Designing a minibinder against a Pasteurellaceae HicA family toxin

Target, a type II toxin-antitoxin system HicA family toxin: MFTRITPLTYKEVTSALKRLGFEIKSKTATAHEQWIRVDDRGKFLVTVDKHISPFDKVLIQAMARQAGLSTKAFFKECKSKK

Starting binder: MKRKKKIIKALKKLRKELRKRDRKKAIKVLKELFKLAKKEKDDPQVQQVLEALKDVRKKLKKHKGKFNKHSVRMIFTLIYTAIEVLEQ

Computed backbone of the complex, before any changes:
Amino acid sequence: MFTRITPLTYKEVTSALKRLGFEIKSKTATAHEQWIRVDDRGKFLVTVDKHISPFDKVLIQAMARQAGLSTKAFFKECKSKK
Amino acid sequence: MKRKKKIIKALKKLRKELRKRDRKKAIKVLKELFKLAKKEKDDPQVQQVLEALKDVRKKLKKHKGKFNKHSVRMIFTLIYTAIEVLEQ
Repeated sequence: MFTRITPLTYKEVTSALKRLGFEIKSKTATAHEQWIRVDDRGKFLVTVDKHISPFDKVLIQAMARQAGLSTKAFFKECKSKK
Repeated sequence: MKRKKKIIKALKKLRKELRKRDRKKAIKVLKELFKLAKKEKDDPQVQQVLEALKDVRKKLKKHKGKFNKHSVRMIFTLIYTAIEVLEQ
């Protein structure tokens, strides 16, 4: 069966980013948070705008790509109850 | 070579036209952006910009005429990421 991509909340995305090893670059007054992970393959940068939560499929696909993951893997991580 | 700076400038112009809700000018700038980015497509940073531009095009195609506030902010997020990637 295919995994249906439903909208994700800000908490689901940011909790997943933390578990994936991302750190917020800085807490700013701007809506655009930068979540950064640096590993031996390079630097990954995921932009999160809390004002457009819940995030639709296009944004979920973009965030997954930015995180270096397939959309399915990123979505499953966001739905993890940890 | 200053092509990444041209791309950044055009991305900022795209954001400006979208902030004004000028869909026709935004599409014109987006076409310019694809042209500029394709000249540098071997650059991994520019490849990420190209992917963001494809997402922007998809959003613009679905939002004919008027932009609602939510849709414009989603496009801004994609543009902002593209600028930050190039400034790394």

All structures and effects on binding described here are computed predictions, not measurements.

1. Q: Binder H70, on helix 4, rests against target I52. What does H70R do? A: Predicted affinity is about the same, so the starting binder remains the working design. The arginine keeps that contact and hydrogen-bonds to the backbone of target I52 and P54, with no evident net benefit.

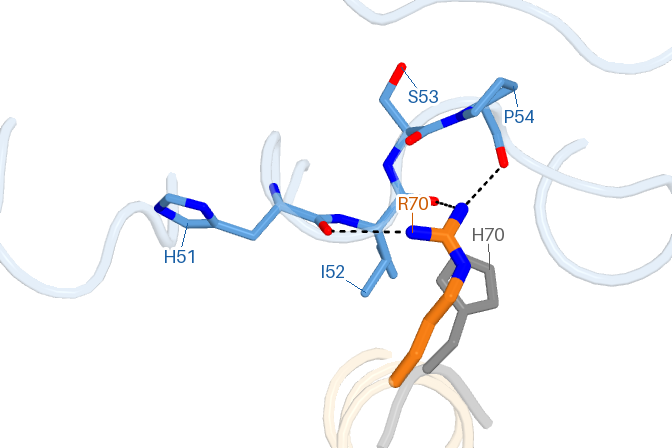
H70R beside target H51, I52, S53 and P54, with the old side chain gray, the new one orange and target residues blue. The close-ups each come from a single predicted structure, whose polar contacts are dashed; a bond that most other predictions lack is treated as absent in the text.

2. Q: Binder H63 sits in a loop and has no lasting contact with the target. Does H63Y matter? A: Predicted affinity barely moves, and the mutation is dropped. Tyrosine also finds no stable partner, which probably explains the result.

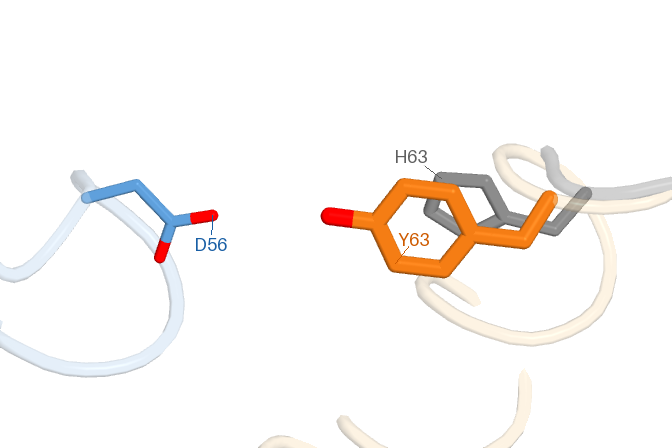
H63Y, shown with target D56.

3. Q: Binder L78, on helix 4, touches target L59. How does L78N fare? A: Predicted affinity decreases, and L78 stays. The variant cannot be placed reliably on the target, so its contacts are unknown. A polar amide may be a poor neighbor for the target's leucine.

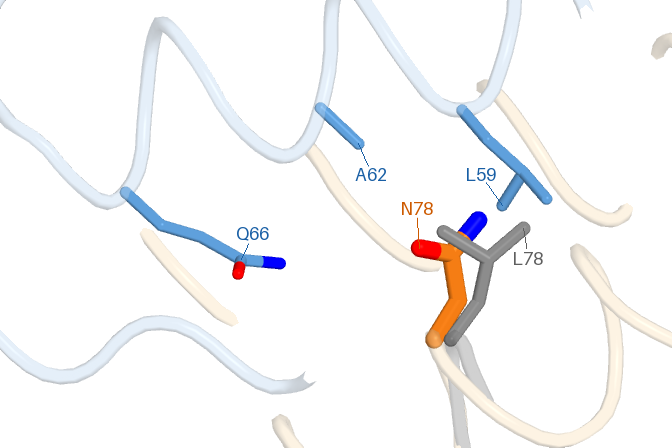
L78N laid onto the earlier design's pose, with target L59, A62 and Q66.

4. Q: Binder Y80, on helix 4, lies against target H32 and Q34. What happens when Y80F removes its hydroxyl? A: Predicted affinity holds steady, and Y80 is retained. Phenylalanine touches target T30 and H32, while binder T77 gains a hydrogen bond to target H32. The hydroxyl appears dispensable.

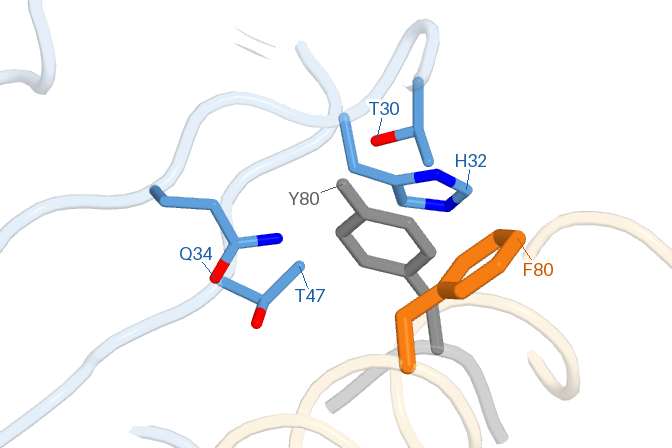
Y80F with target T30, H32, Q34 and T47.

5. Q: Binder D55, on helix 3, touches target V58 and forms a salt bridge with R65. Binder T77, on helix 4, meets target H32 and T47. What follows from D55N/T77V? A: Predicted affinity is lower, and neither mutation is kept. No dependable model of the complex emerges. Losing the charge, the hydroxyl or both could be responsible.

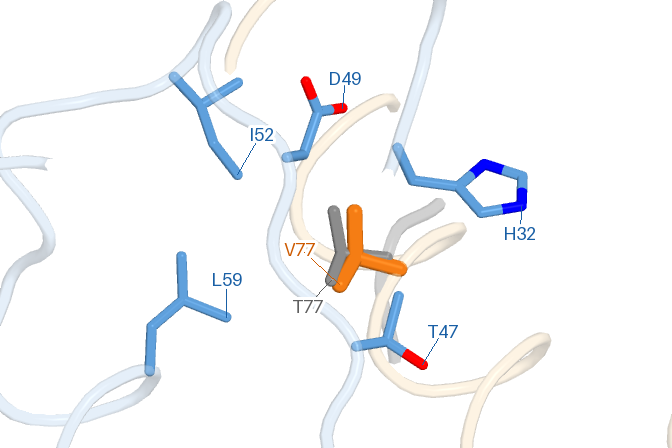
T77V with target H32, T47, D49, I52 and L59.

6. Q: Binder R73, on helix 4, forms a salt bridge with target D49 and lies along H51 and I52. What is the effect of R73F? A: Predicted affinity decreases, so R73 remains. How the variant would sit is uncertain, but phenylalanine cannot pair with the target's aspartate, a plausible cost.

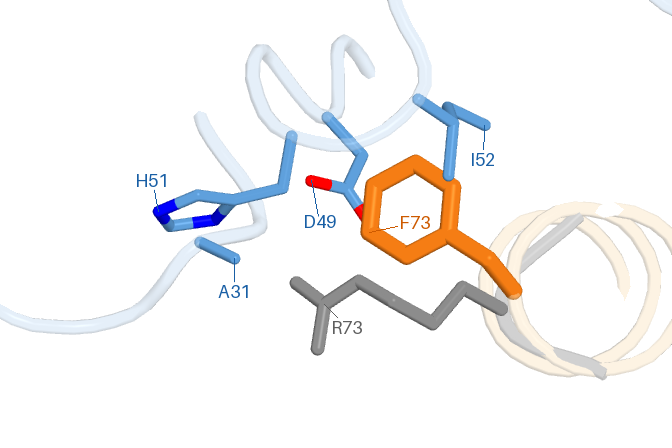
R73F laid onto the earlier design's pose, with target A31, D49, H51 and I52.

7. Q: Binder T81, on helix 4, hydrogen-bonds to target T47 and touches Q66. What does T81H do? A: Predicted affinity is much higher, and this becomes the working design. Histidine preserves the hydrogen bond and fits against target L45, T47 and Q66. Its ring probably fills more space while still satisfying the polar partner.

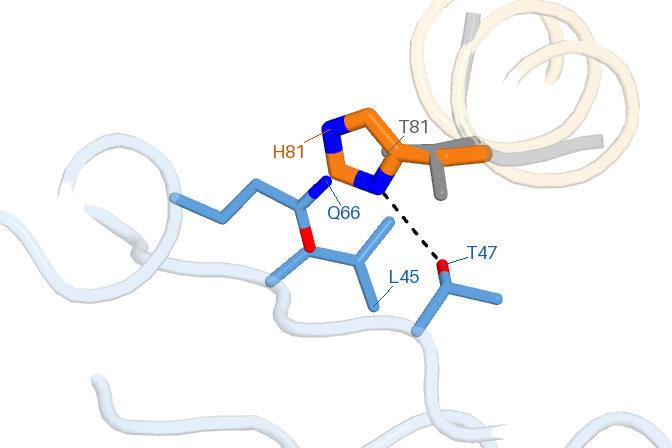
T81H with target L45, T47 and Q66.

8. Q: In the working design, binder Y80 leans on target H32. How does Y80S compare? A: There is little change in predicted affinity, and the mutation is set aside. Serine touches and hydrogen-bonds to target H32, suggesting that this position can manage without an aromatic ring.

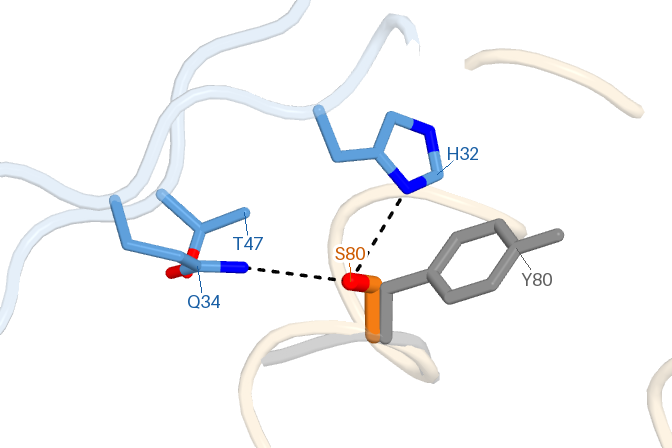
Y80S with target H32, Q34 and T47.

9. Q: Binder D55 pairs with target R65, and binder Y80 contacts target H32. What comes of D55M/Y80G? A: The pair has lower predicted affinity and is discarded. Methionine touches target A62 in place of the salt bridge, and glycine only grazes target H32 and Q34. Binder T77 and L78 lose contact with target H32 and L59, respectively. The missing charge or glycine's tendency to loosen helices could each contribute.

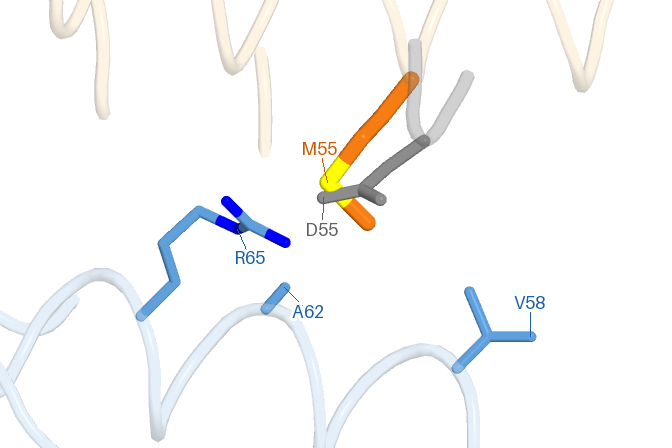
D55M with target V58, A62 and R65.

10. Q: Binder K59, on helix 3, makes a salt bridge with target D56 and touches V58. What happens with K59Y? A: Predicted affinity increases, and K59Y joins T81H in the working design. Tyrosine hydrogen-bonds to target D56 and lies against D56, V58 and L59. A ring with a polar tip seems to suit this mix of acidic and hydrophobic residues.

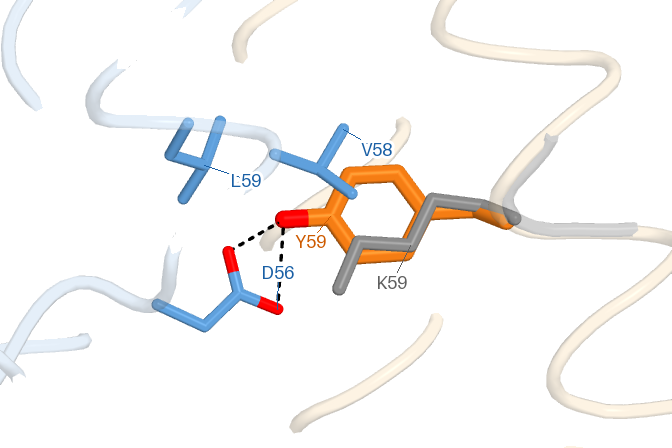
K59Y with target D56, V58 and L59.

11. Q: On helix 4, binder M74 touches target I52 and L59, and binder L78 also meets target L59. How does M74W/L78W fare? A: Predicted affinity decreases sharply, and both are rejected. Binder W74 contacts target I52, D56, V58 and L59, while binder W78 contacts target V58, L59 and A62. Binder Y59, however, loses its hydrogen bond to target D56 and its packing against D56 and V58. The bulky pair probably crowds it out.

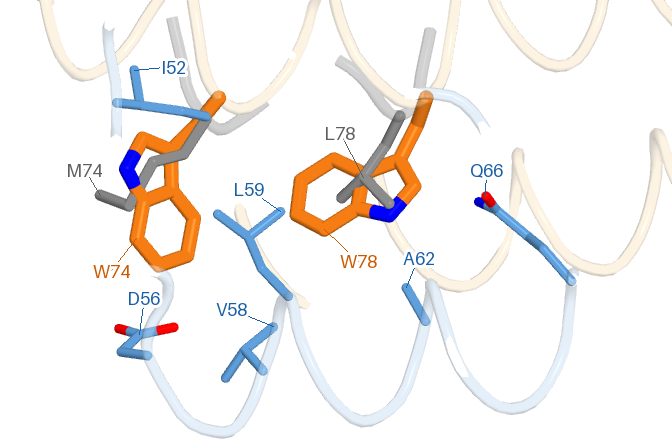
M74W/L78W with target I52, D56, V58, L59, A62 and Q66.

12. Q: Binder K58, on helix 3, sits near the like charge of target R65, and binder T77 touches target H32 and T47. What does K58T/T77R do? A: Predicted affinity is far lower, so the working design stands. Threonine just brushes target V58. Arginine contacts target H32, D49 and I52, hydrogen-bonding to H32 and forming a salt bridge with D49. Binder Y80 and E84 gain hydrogen bonds to target Q34, while E84 loses its salt bridge to target K25. These contacts do not explain so large a decrease.

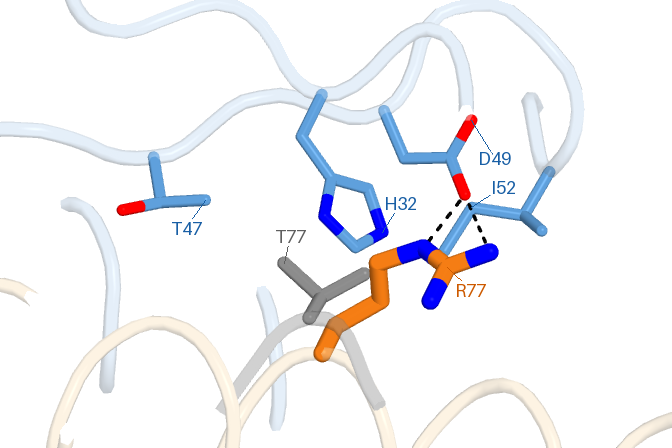
T77R with target H32, T47, D49 and I52.

13. Q: Binder Y59 hydrogen-bonds to target D56 and covers D56, V58 and L59. What is the effect of Y59N? A: A large decrease in predicted affinity follows, and Y59 stays. Asparagine holds no persistent contact, although binder M74 now touches target D56. The amide is probably too short to span the patch.

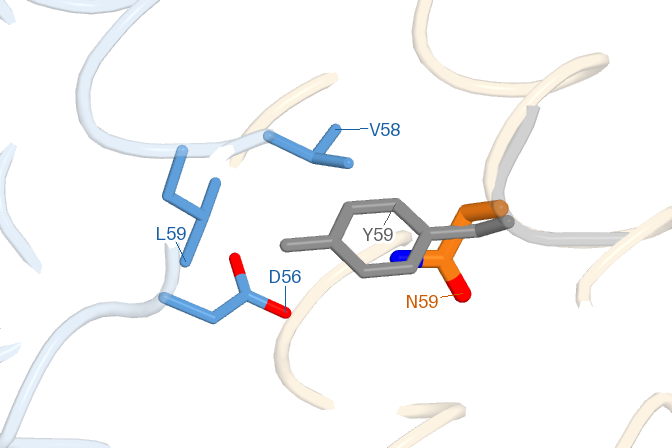
Y59N with target D56, V58 and L59.

14. Q: Binder E84, on helix 4, forms a salt bridge with target K25 and touches Q34 and L45. How does E84V compare? A: Predicted affinity is essentially unchanged, and E84 is retained. Valine keeps the packing without the salt bridge. Among other shifts, binder Y59 and H70 gain hydrogen bonds to the backbone of target L59 and P54, respectively. Either the bridge matters little or these shifts may offset its loss.

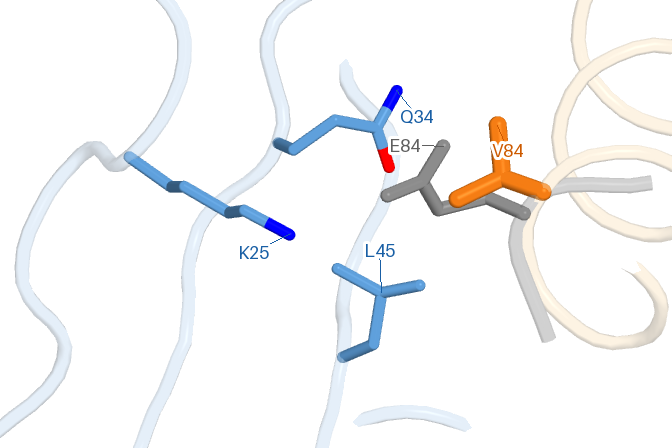
E84V with target K25, Q34 and L45.

15. Q: Binder Y59 lies across target D56, V58 and L59, hydrogen-bonding to D56. What happens with Y59F? A: Predicted affinity is lower, and tyrosine is kept. Phenylalanine still touches target D56 and V58 but loses the hydrogen bond and the contact with target L59, while binder M74 reaches target D56. The hydroxyl likely helps anchor the ring.

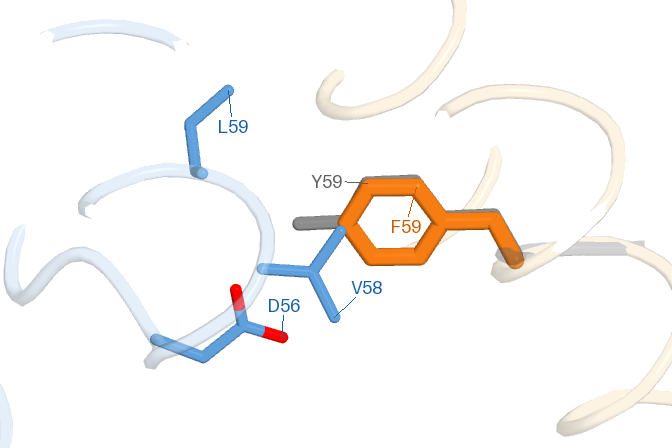
Y59F with target D56, V58 and L59.

16. Q: Binder H70 touches target I52, and binder M74 touches target I52 and L59. What comes of H70R/M74K? A: Predicted affinity increases, and both enter the working design. Each keeps its predecessor's packing. Arginine adds hydrogen bonds to the backbone of target I52, S53 and P54, and lysine adds a salt bridge with target D56. Binder T77 shifts from target H32 and T47 to I52. H70R alone was neutral in an earlier design and M74K is untested alone, so the gain may reflect the new bridge or cooperation between the two.

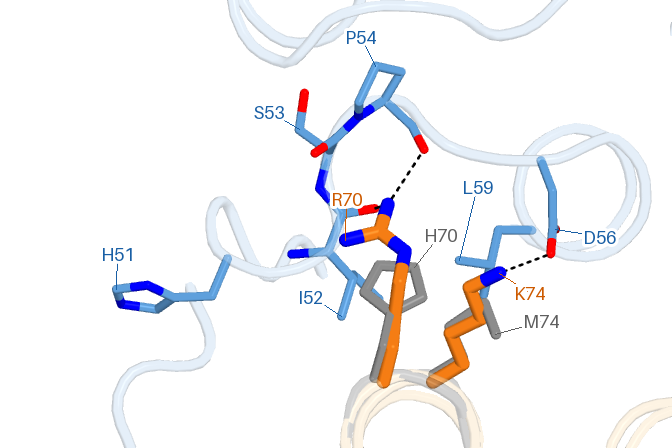
H70R/M74K with target H51, I52, S53, P54, D56 and L59.

The best design overall carries K59Y/H70R/M74K/T81H. Its predicted affinity is much higher than the starting binder's, and its interface is modelled with confidence.

Final binder: MKRKKKIIKALKKLRKELRKRDRKKAIKVLKELFKLAKKEKDDPQVQQVLEALKDVRKYLKKHKGKFNKRSVRKIFTLIYHAIEVLEQ

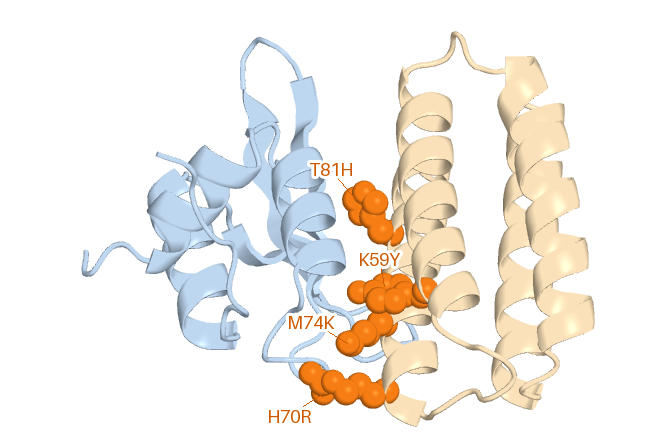
The final complex, with the target pale blue, the binder pale orange and side chains that differ from the start as orange spheres.

The predictions favor an interface carried by binder helices 3 and 4, with side chains that combine packing and a polar bond. Histidine suits position 81, against target L45, T47 and Q66. Tyrosine suits position 59, where both ring and hydroxyl appear useful around target D56, V58 and L59. Arginine at 70 and lysine at 74 are favored together, facing the target's I52–P54 backbone and D56.

They also favor keeping binder R73 opposite target D49, leucine at binder position 78, and probably binder D55 opposite target R65, though D55 is only ever changed alongside another residue. Binder positions 63, 80 and 84 tolerate the single mutations tried. The changes predicted to weaken binding, and so best avoided, are Y59N, Y59F, R73F, L78N, the bulky pair M74W/L78W, K58T/T77R, and both pairs that remove the charge at 55.